# Substitutions in a minibinder against ribosomal protein bS6m

The target is small ribosomal subunit protein bS6m.

Target sequence: MPRYELALILKAMKRPETAAALKRTIEALMDRGAVVRNLENLGERALPYKMSAHSQRHNRGGYFLVDFYAPTTTVESMMEYLSRDIDVIRPNIIKHPLTQEVKECEGIVPIPLEEKLYFAKKRK

Starting minibinder: SEYTARLIPLIIQKIMKIFSLLDKARRKMKSGSGSVSDVNEINREFTELQRIIVALLKAGAEDDLTRFHYVTGQGIHEKMMQELRDILNQ

The predicted pose of the binder on its target:
């Protein structure tokens, strides 16, 4: 099973509500076949910019990291679940980076793309 | 840290610029005026953003907050790359 990391920003809430939201998140991961390795509470912090979630704007949020193993299908399902949770401001899941694995981005554009750009307007 | 604090605004700035460029590319593709130059500009920004994100990871391997920003930045970078793929396929 691949290893992932979830960066989670929760609404600024009291401790019982925050604990309940985290519990739901961990249970949802496990229900989708994940094995949770670790949960880090990074505390409530000012957001680097104002974020809108569920028709509200937020200046602060609770920051959490979740380290887990899961089938590849879990990521999409879990992102959809978290996007619907009213207490979640921002979820992001990536494949867990090894500290020695560094990749440069060369862009997305394959060579044949130039043909698409020149001729893309002809479908009608 | 002081170094990582400088990297985070740069990441945000690059993300906002790439969103703007993606928006422009989408409009140009819809109107049939898209060009290789538009795509090359976006790819250059993707490359620069990735370098800053990697610098963040290297600077804060032991700092969980820095790692949080790495995970978030990398996740957004991957989503924007997929957005460009979607624009170019439609």
């Amino acid at each position: 099973m691949p290893r992932y990391e979830l960066a989670l920003i929760l609404k600024a809430m009291k401790r019982p509500e925050t604990a309940a939201a985290l519990k739901r998140t961990i249970e949802a991961l496990m229900d989708r076949g994940a094995v949770v390795r670790n949960l880090e509470n990074l505390g409530e912090r000012a957001l680097p910019y104002k974020m809108s979630a569920h028709s509200q704007r937020h200046n602060r949020g609770g920051y959490f990291l979740v380290d887990f193993y899961a089938p590849t299908t879990t990521v999409e399902s879990m992102m959809e679940y978290l996007s619907r949770d009213i207490d979640v401001i921002r979820p992001n899941i990536i494949k867990h980076p090894l500290t020695q694995e560094v990749k440069e981005c060369e862009g997305i554009v394959p060579i044949p793309l130039e043909e698409k750009l020149y001729f893309a307007k002809k479908r009608k | 840290s002081e170094y990582t604090a400088r990297l985070i605004p740069l990441i945000i700035q690059k993300i906002m610029k790439i969103f703007s460029l993606l928006d422009k590319a989408r409009r140009k593709m819809k109107s049939g005026s898209g060009s290789v130059s538009d795509v090359n500009e976006i790819n250059r920004e993707f490359t620069e953003l990735q370098r800053i994100i990697v610098a963040l990871l290297k600077a804060g391997a032991e700092d969980d907050l820095t790692r949080f920003h790495y995970v978030t930045g990398q996740g957004i970078h991957e989503k924007m790359m997929q957005e460009l793929r979607d624009i170019l396929n439609q």

Every structure and binding outcome here is a computational prediction, not a measurement.

## Candidate 1

What is the expected effect of Phe46Arg in helix 2 with Tyr70Phe and Val71Phe in helix 3? The template, meaning the best design so far, is the starting binder, which has no reliable placement on the target.

Binding is expected to diminish. The candidate cannot be placed reliably either, so contacts offer no explanation.

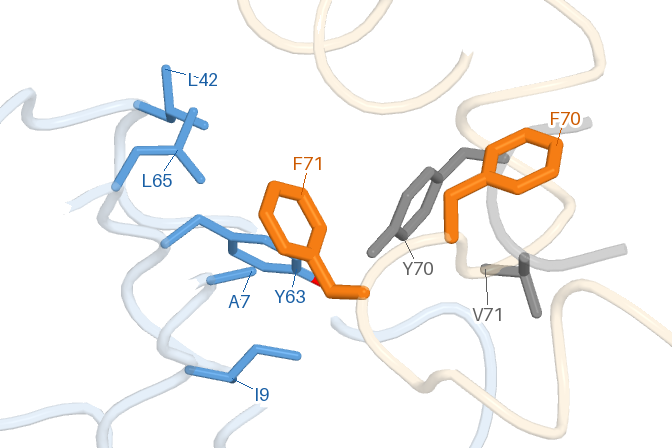
Val71Phe and Tyr70Phe (old side chains gray, new orange) near target Ala7, Ile9 and Tyr63 (blue), with the template overlaid on the candidate's pose. In every panel, a dashed line is a polar contact in that particular model; some don't hold up in repeat predictions, and the text doesn't count them.

## Candidate 2

How do Asp64Trp, Tyr70Met and Arg85Phe, all in helix 3, fare against the template?

They are predicted to fare worse. Two charged side chains become aromatic, and the binder's position stays uncertain.

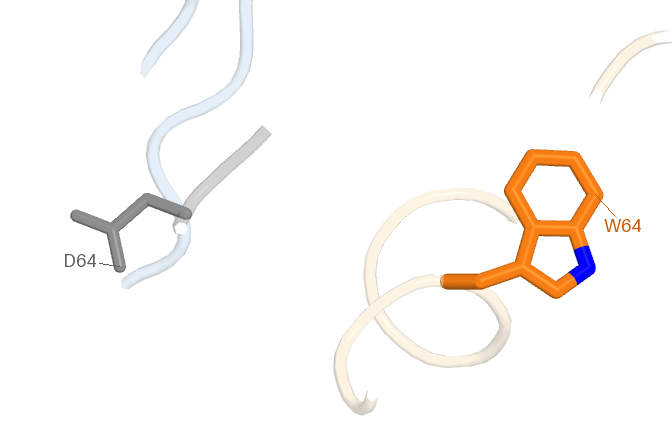
Asp64Trp, with the template overlaid and no target residue close enough to draw.

## Candidate 3

Do Gly34Phe in a loop, Val54Tyr in helix 2 and Arg67His in helix 3 push affinity up or down?

Down, in the prediction. The three new rings yield no dependable interface.

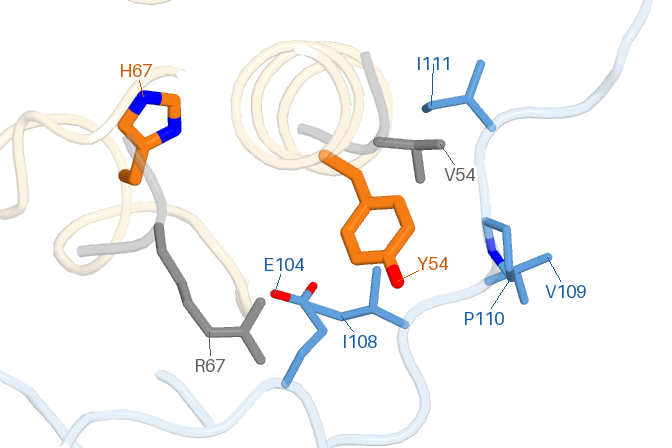
Arg67His and Val54Tyr near target Glu104, Ile108 and Pro110, template overlaid.

## Candidate 4

How do Ile12Val in helix 1 and Leu65Ala and Val71Phe in helix 3 affect recognition?

Predicted recognition suffers. Without a trustworthy pose, the cause remains open.

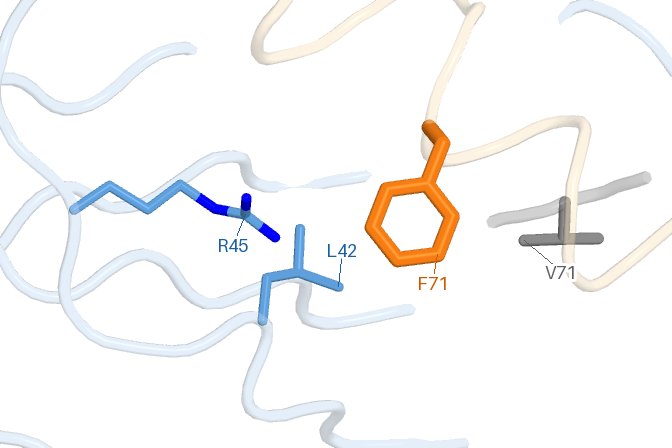
Val71Phe near target Leu42 and Arg45, template overlaid.

## Candidate 5

What should Met29Gln in helix 1, with Arg85Glu and Leu88Glu in helix 3, do to binding?

They are expected to weaken it. This more acidic binder also lacks a settled position.

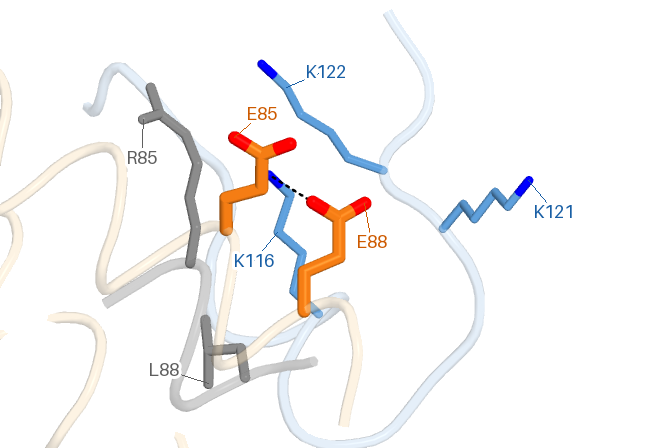
Leu88Glu and Arg85Glu near target Lys116, Lys121 and Lys122, template overlaid.

## Candidate 6

How does Leu65Phe alone, in helix 3, compare with the template?

It is predicted to do worse. The placement is too uncertain to show why a ring serves less well than leucine.

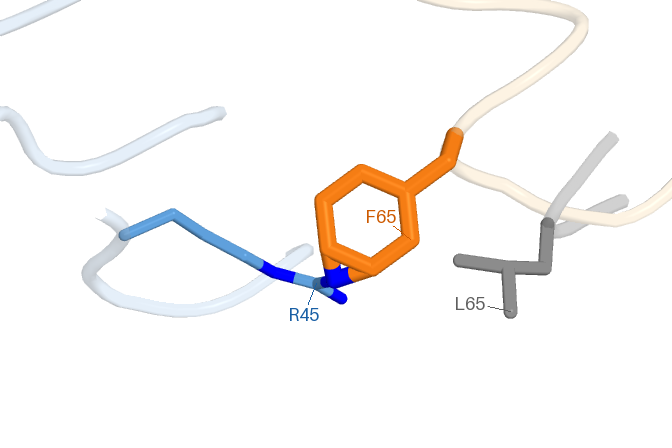
Leu65Phe near target Arg45, template overlaid.

## Candidate 7

Which way do Ile12Tyr in helix 1, Gly34Leu in a loop and Thr47Lys in helix 2 move affinity? None of the old residues has reliable contacts.

Sharply up, by prediction, and this becomes the template. The binder now docks convincingly: its Tyr12 rests against target Pro48 and Tyr49, Leu34 against target Leu117, and Lys47 against target Cys105 and Glu106. Aromatic rings pair well with proline and tyrosine, so Tyr12 may be an anchor, though no substitution is tested alone.

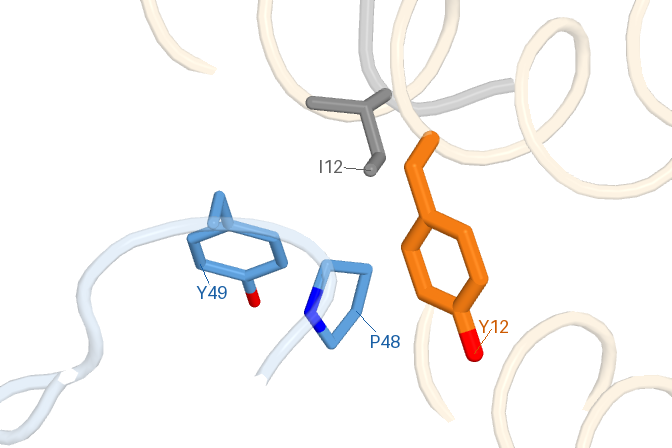
Ile12Tyr beside target Pro48 and Tyr49.

## Candidate 8

What does Gln74Met, where helix 3 touches target Ile94, do to recognition?

Modelled recognition improves, and Met74 joins the template. It still meets Ile94, whose hydrocarbon side chain probably prefers methionine to a polar amide. Elsewhere, binder Gln50 gains a hydrogen bond to the backbone of target Cys105.

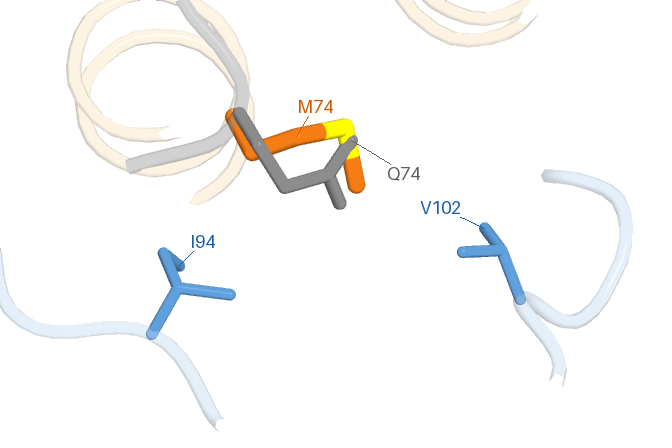
Gln74Met beside target Ile94 and Val102.

## Candidate 9

What effect is expected from Gln50Trp, Ala61Asp and Leu65Gln? Gln50 in helix 2 hydrogen-bonds to the target backbone at Lys103 and Cys105, loop residue Ala61 grazes target Leu98, and Leu65 lies against target Arg45 and Tyr63.

Much weaker binding is expected. Trp50 keeps only the Lys103 hydrogen bond, Asp61 has no steady partner, and Gln65 trades its packing for a hydrogen bond to Arg45. Helix 3 loses other contacts too, which may contribute.

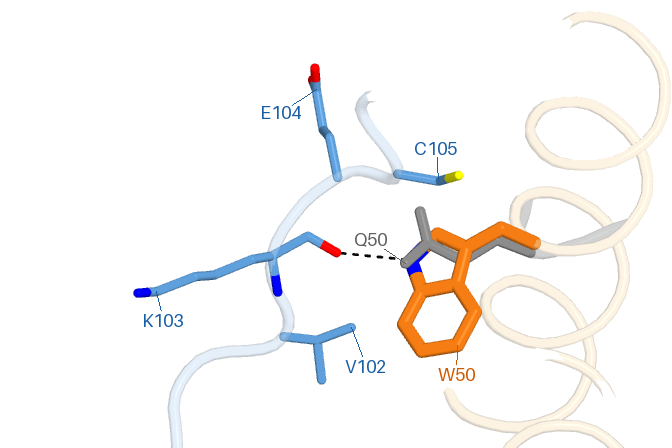
Gln50Trp beside target Val102 through Cys105.

## Candidate 10

How does Ile76Glu fare, at a helix 3 position that only brushes target Tyr49 and Asn92?

About equally in the prediction, so the template stays. Glu76 hydrogen-bonds to Asn92, but the cost of drawing a charge out of water may cancel the gain.

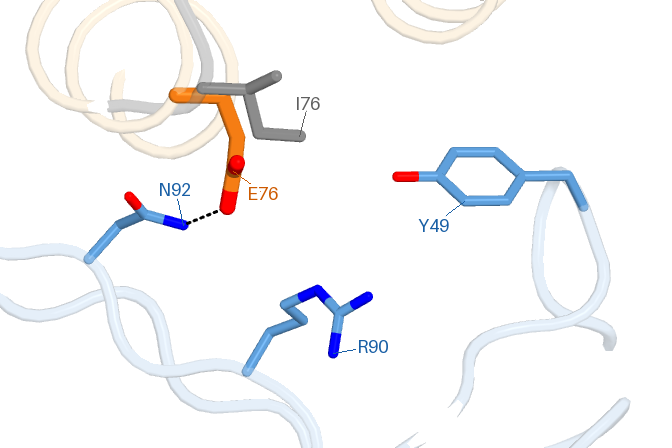
Ile76Glu beside target Tyr49, Arg90 and Asn92.

## Candidate 11

Does Val71Gln raise or lower affinity? The valine nestles among target Glu5, Ala7, Asn92 and Ile94.

It lowers predicted affinity greatly. Gln71 adds hydrogen bonds to Glu5 and Asn92, yet binder Leu57, Arg67 and Phe68 all lose contacts. A longer, polar side chain probably fits poorly against these target strands.

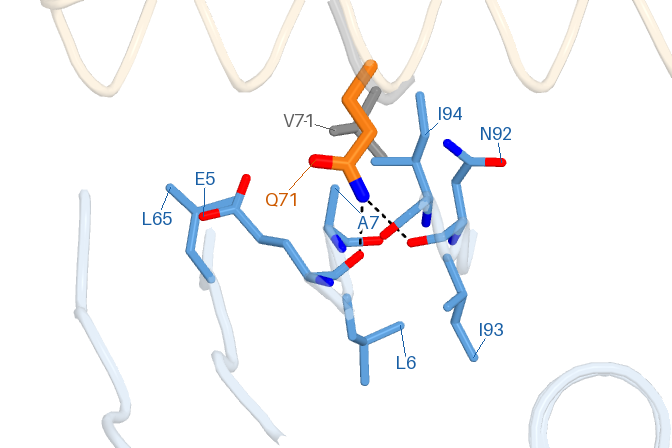
Val71Gln among target Glu5, Ala7, Asn92 and Ile94.

## Candidate 12

How does recognition respond to Asn43Asp, Tyr70Met and Val71Arg? Asn43 in helix 2 hydrogen-bonds to the backbone of target Ile108, Tyr70 leans on target Pro97, and Val71 sits against the target's strands.

Predicted recognition suffers badly, and no reliable pose remains. Arginine may be too large and polar for position 71, although the other substitutions could share responsibility.

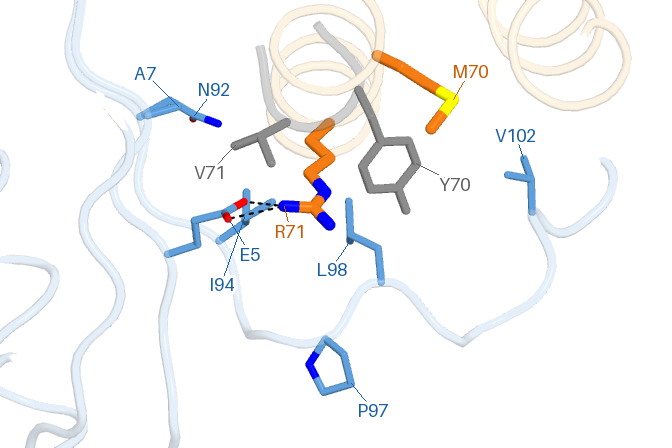
Val71Arg and Tyr70Met near target Ala7, Ile94 and Pro97.

## Candidate 13

What is expected of Tyr12Lys, Met29Gln and Phe46Met? Tyr12 contacts target Pro48 and Tyr49, Met29 skims target Lys116, and Phe46 lightly touches target Cys105 and Ile108.

Binding is expected to fall steeply. Lys12 retains only Tyr49, Gln29 has no lasting contact, and Met46 grazes Cys105. Binder Met16 and Phe19 also leave Tyr49, suggesting that helix 1 loosens.

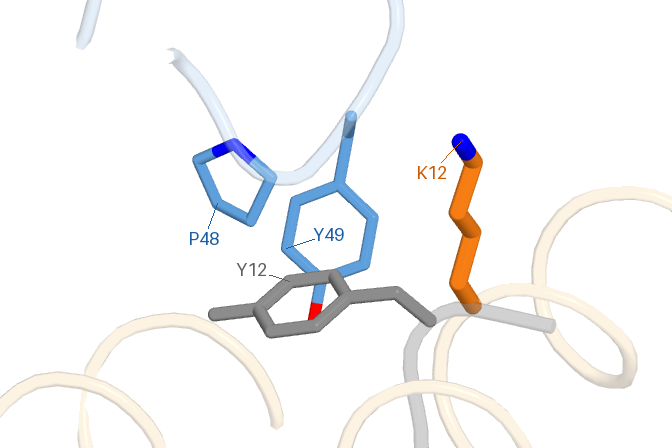
Tyr12Lys beside target Pro48 and Tyr49.

## Candidate 14

How do His69Ala, Arg85Phe and Asn89Ile fare? In helix 3, His69 meets target Tyr63 and Arg85 meets target Ile108, while Asn89, beyond the helix, has no steady partner.

Far worse, according to the prediction. The binder can no longer be placed with confidence, so contacts cannot identify the cause.

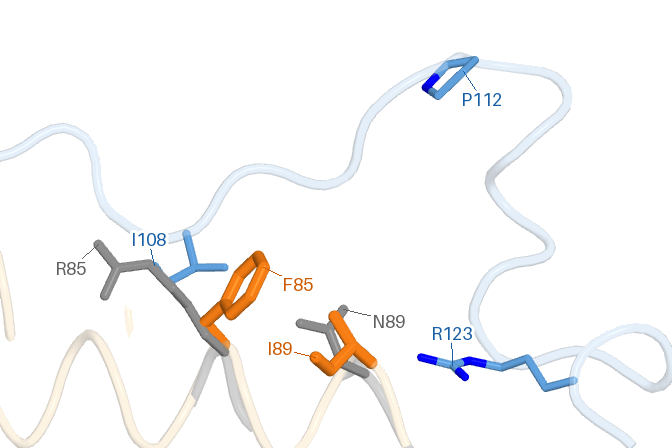
Arg85Phe and Asn89Ile near target Ile108, Pro112 and Arg123.

## Candidate 15

Does Phe19Lys, where helix 1 presses on target Tyr49, push affinity up or down?

Computed affinity goes down. Lys19 scarcely reaches Tyr49, suggesting that this ring needs a nonpolar partner here.

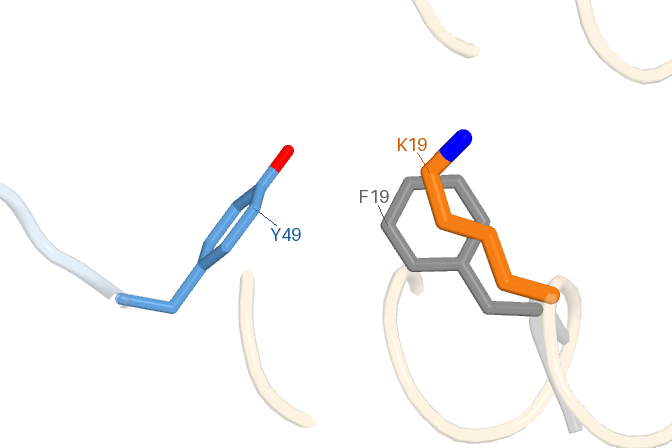
Phe19Lys beside target Tyr49.

## Candidate 16

How do Phe19Met, Asp64Ser and Ile76Glu affect recognition? Phe19 touches target Tyr49, Asp64 lies against target Leu42 and near the like charge of target Glu40, and Ile76 brushes target Tyr49 and Asn92.

Predicted recognition improves, and all three enter the template. Met19 keeps the Tyr49 contact, now joined by binder Ile15. Ser64 hydrogen-bonds to Glu40, and Glu76 to Asn92. Since Ile76Glu alone changes little, relief of charge repulsion is a plausible explanation, but Asp64Ser is not tested separately.

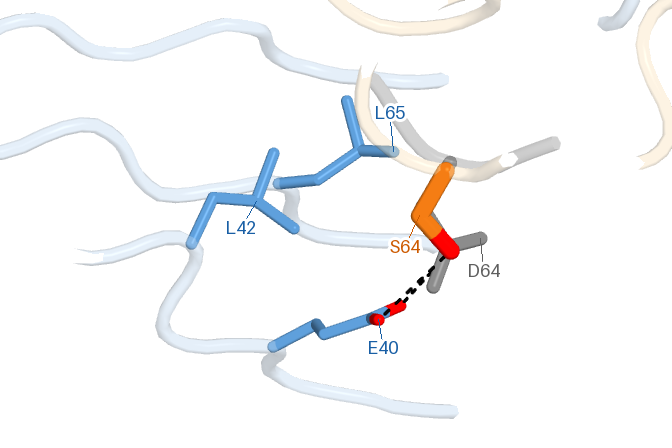
Asp64Ser beside target Glu40, Leu42 and Leu65.

## Candidate 17

What is the expected effect of Gln50Asn, which shortens the residue bonded to the target backbone at Lys103 and Cys105?

Essentially none is expected, and the template keeps Gln50. Asn50 touches Cys105 but loses both hydrogen bonds, so they probably add little net stability.

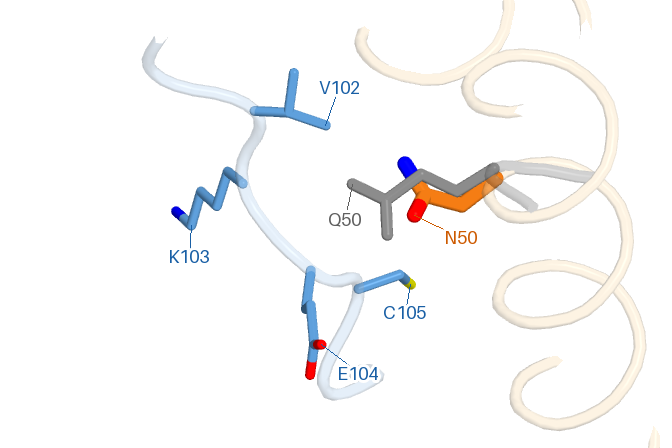
Gln50Asn beside target Val102 through Cys105.

## Candidate 18

How do Lys47Leu, Phe68Tyr and Arg85Met compare with the template? Lys47 contacts target Cys105 and Glu106, and Arg85 target Ile108. Phe68 in helix 3 sits among target Ala7, Leu8, Ile9, Leu42, Tyr63, Phe64 and Leu65.

They are predicted to fare far worse. Met85 keeps Ile108, but Leu47 only skims Cys105, and Tyr68 loses Leu8, Phe64 and Leu65. An added hydroxyl may suit this hydrophobic patch poorly, though the loss at position 47 could also matter.

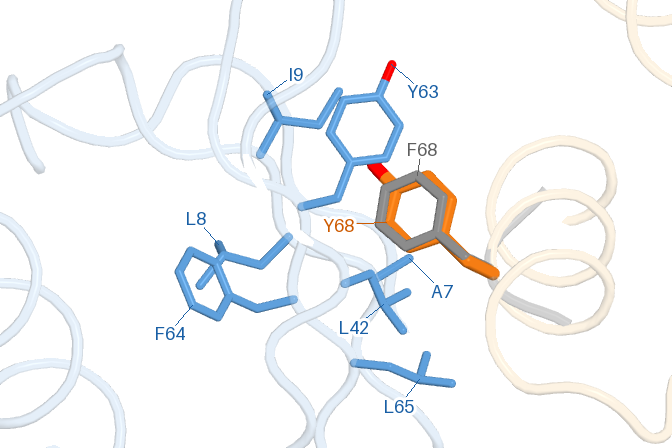
Phe68Tyr among target Ala7, Ile9, Leu42, Tyr63 and Leu65.

## Candidate 19

Which way do Leu34Phe, Phe68Ile and Met74Arg move affinity? Leu34 now grazes target Ala120, Phe68 fills the hydrophobic patch, and Met74 rests on target Ile94.

Far down, in the model. Phe34 reaches target Leu113 and Arg74 touches target Ile94 and Val102, while Ile68 loses target Leu8, Ile9 and Phe64. An underfilled patch and a charge beside nonpolar residues are both plausible costs.

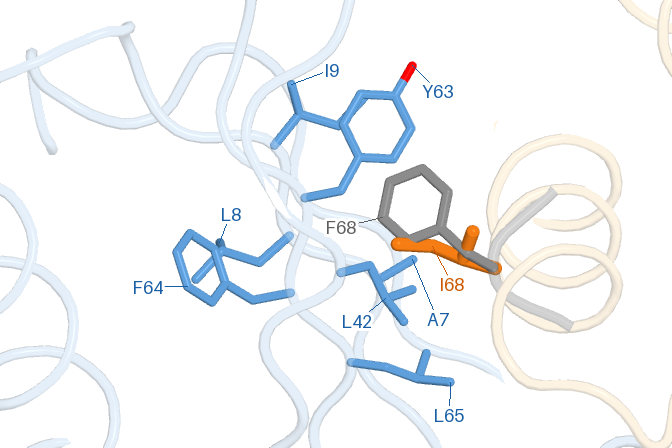
Phe68Ile among target Ala7, Ile9, Leu42, Tyr63 and Leu65.

## What does this target want from a binder?

Candidate 16 is the best overall, with predicted binding far better than the start. It carries Ile12Tyr, Phe19Met, Gly34Leu, Thr47Lys, Asp64Ser, Gln74Met and Ile76Glu.

Final sequence: SEYTARLIPLIYQKIMKIMSLLDKARRKMKSGSLSVSDVNEINREFKELQRIIVALLKAGAEDSLTRFHYVTGMGEHEKMMQELRDILNQ

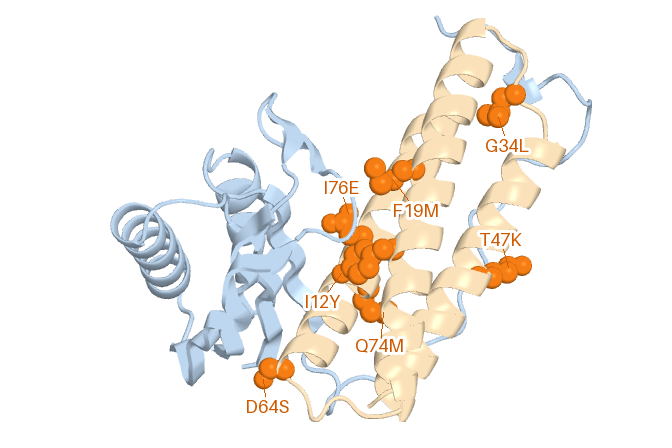
The final complex, with the target pale blue, the binder pale orange and the substituted side chains as orange spheres.

The predictions favor a nonpolar face on helix 3 against the target's strands: phenylalanine at 68 in the hydrophobic patch, a compact valine at 71 and methionine at 74 beside target Ile94. At the edge, they appear to favor a neutral hydrogen-bonding residue at 64 over an acid facing target Glu40.

On helix 1, they favor surrounding target Tyr49 with tyrosine at 12 and nonpolar side chains at 15, 16 and 19. Binder Asn43, Lys47, Gln50, Met81 and Arg85 line the target loop from Lys103 to Ile108, with either glutamine or asparagine tolerated at 50.

The clearest things to avoid in the docked binder, each tested alone, are glutamine at 71 and lysine at 19. Replacing Tyr12 or Phe68 also looks unfavorable, though only combinations support this. Overall, the predictions favor well-fitted nonpolar contact over extra hydrogen bonds.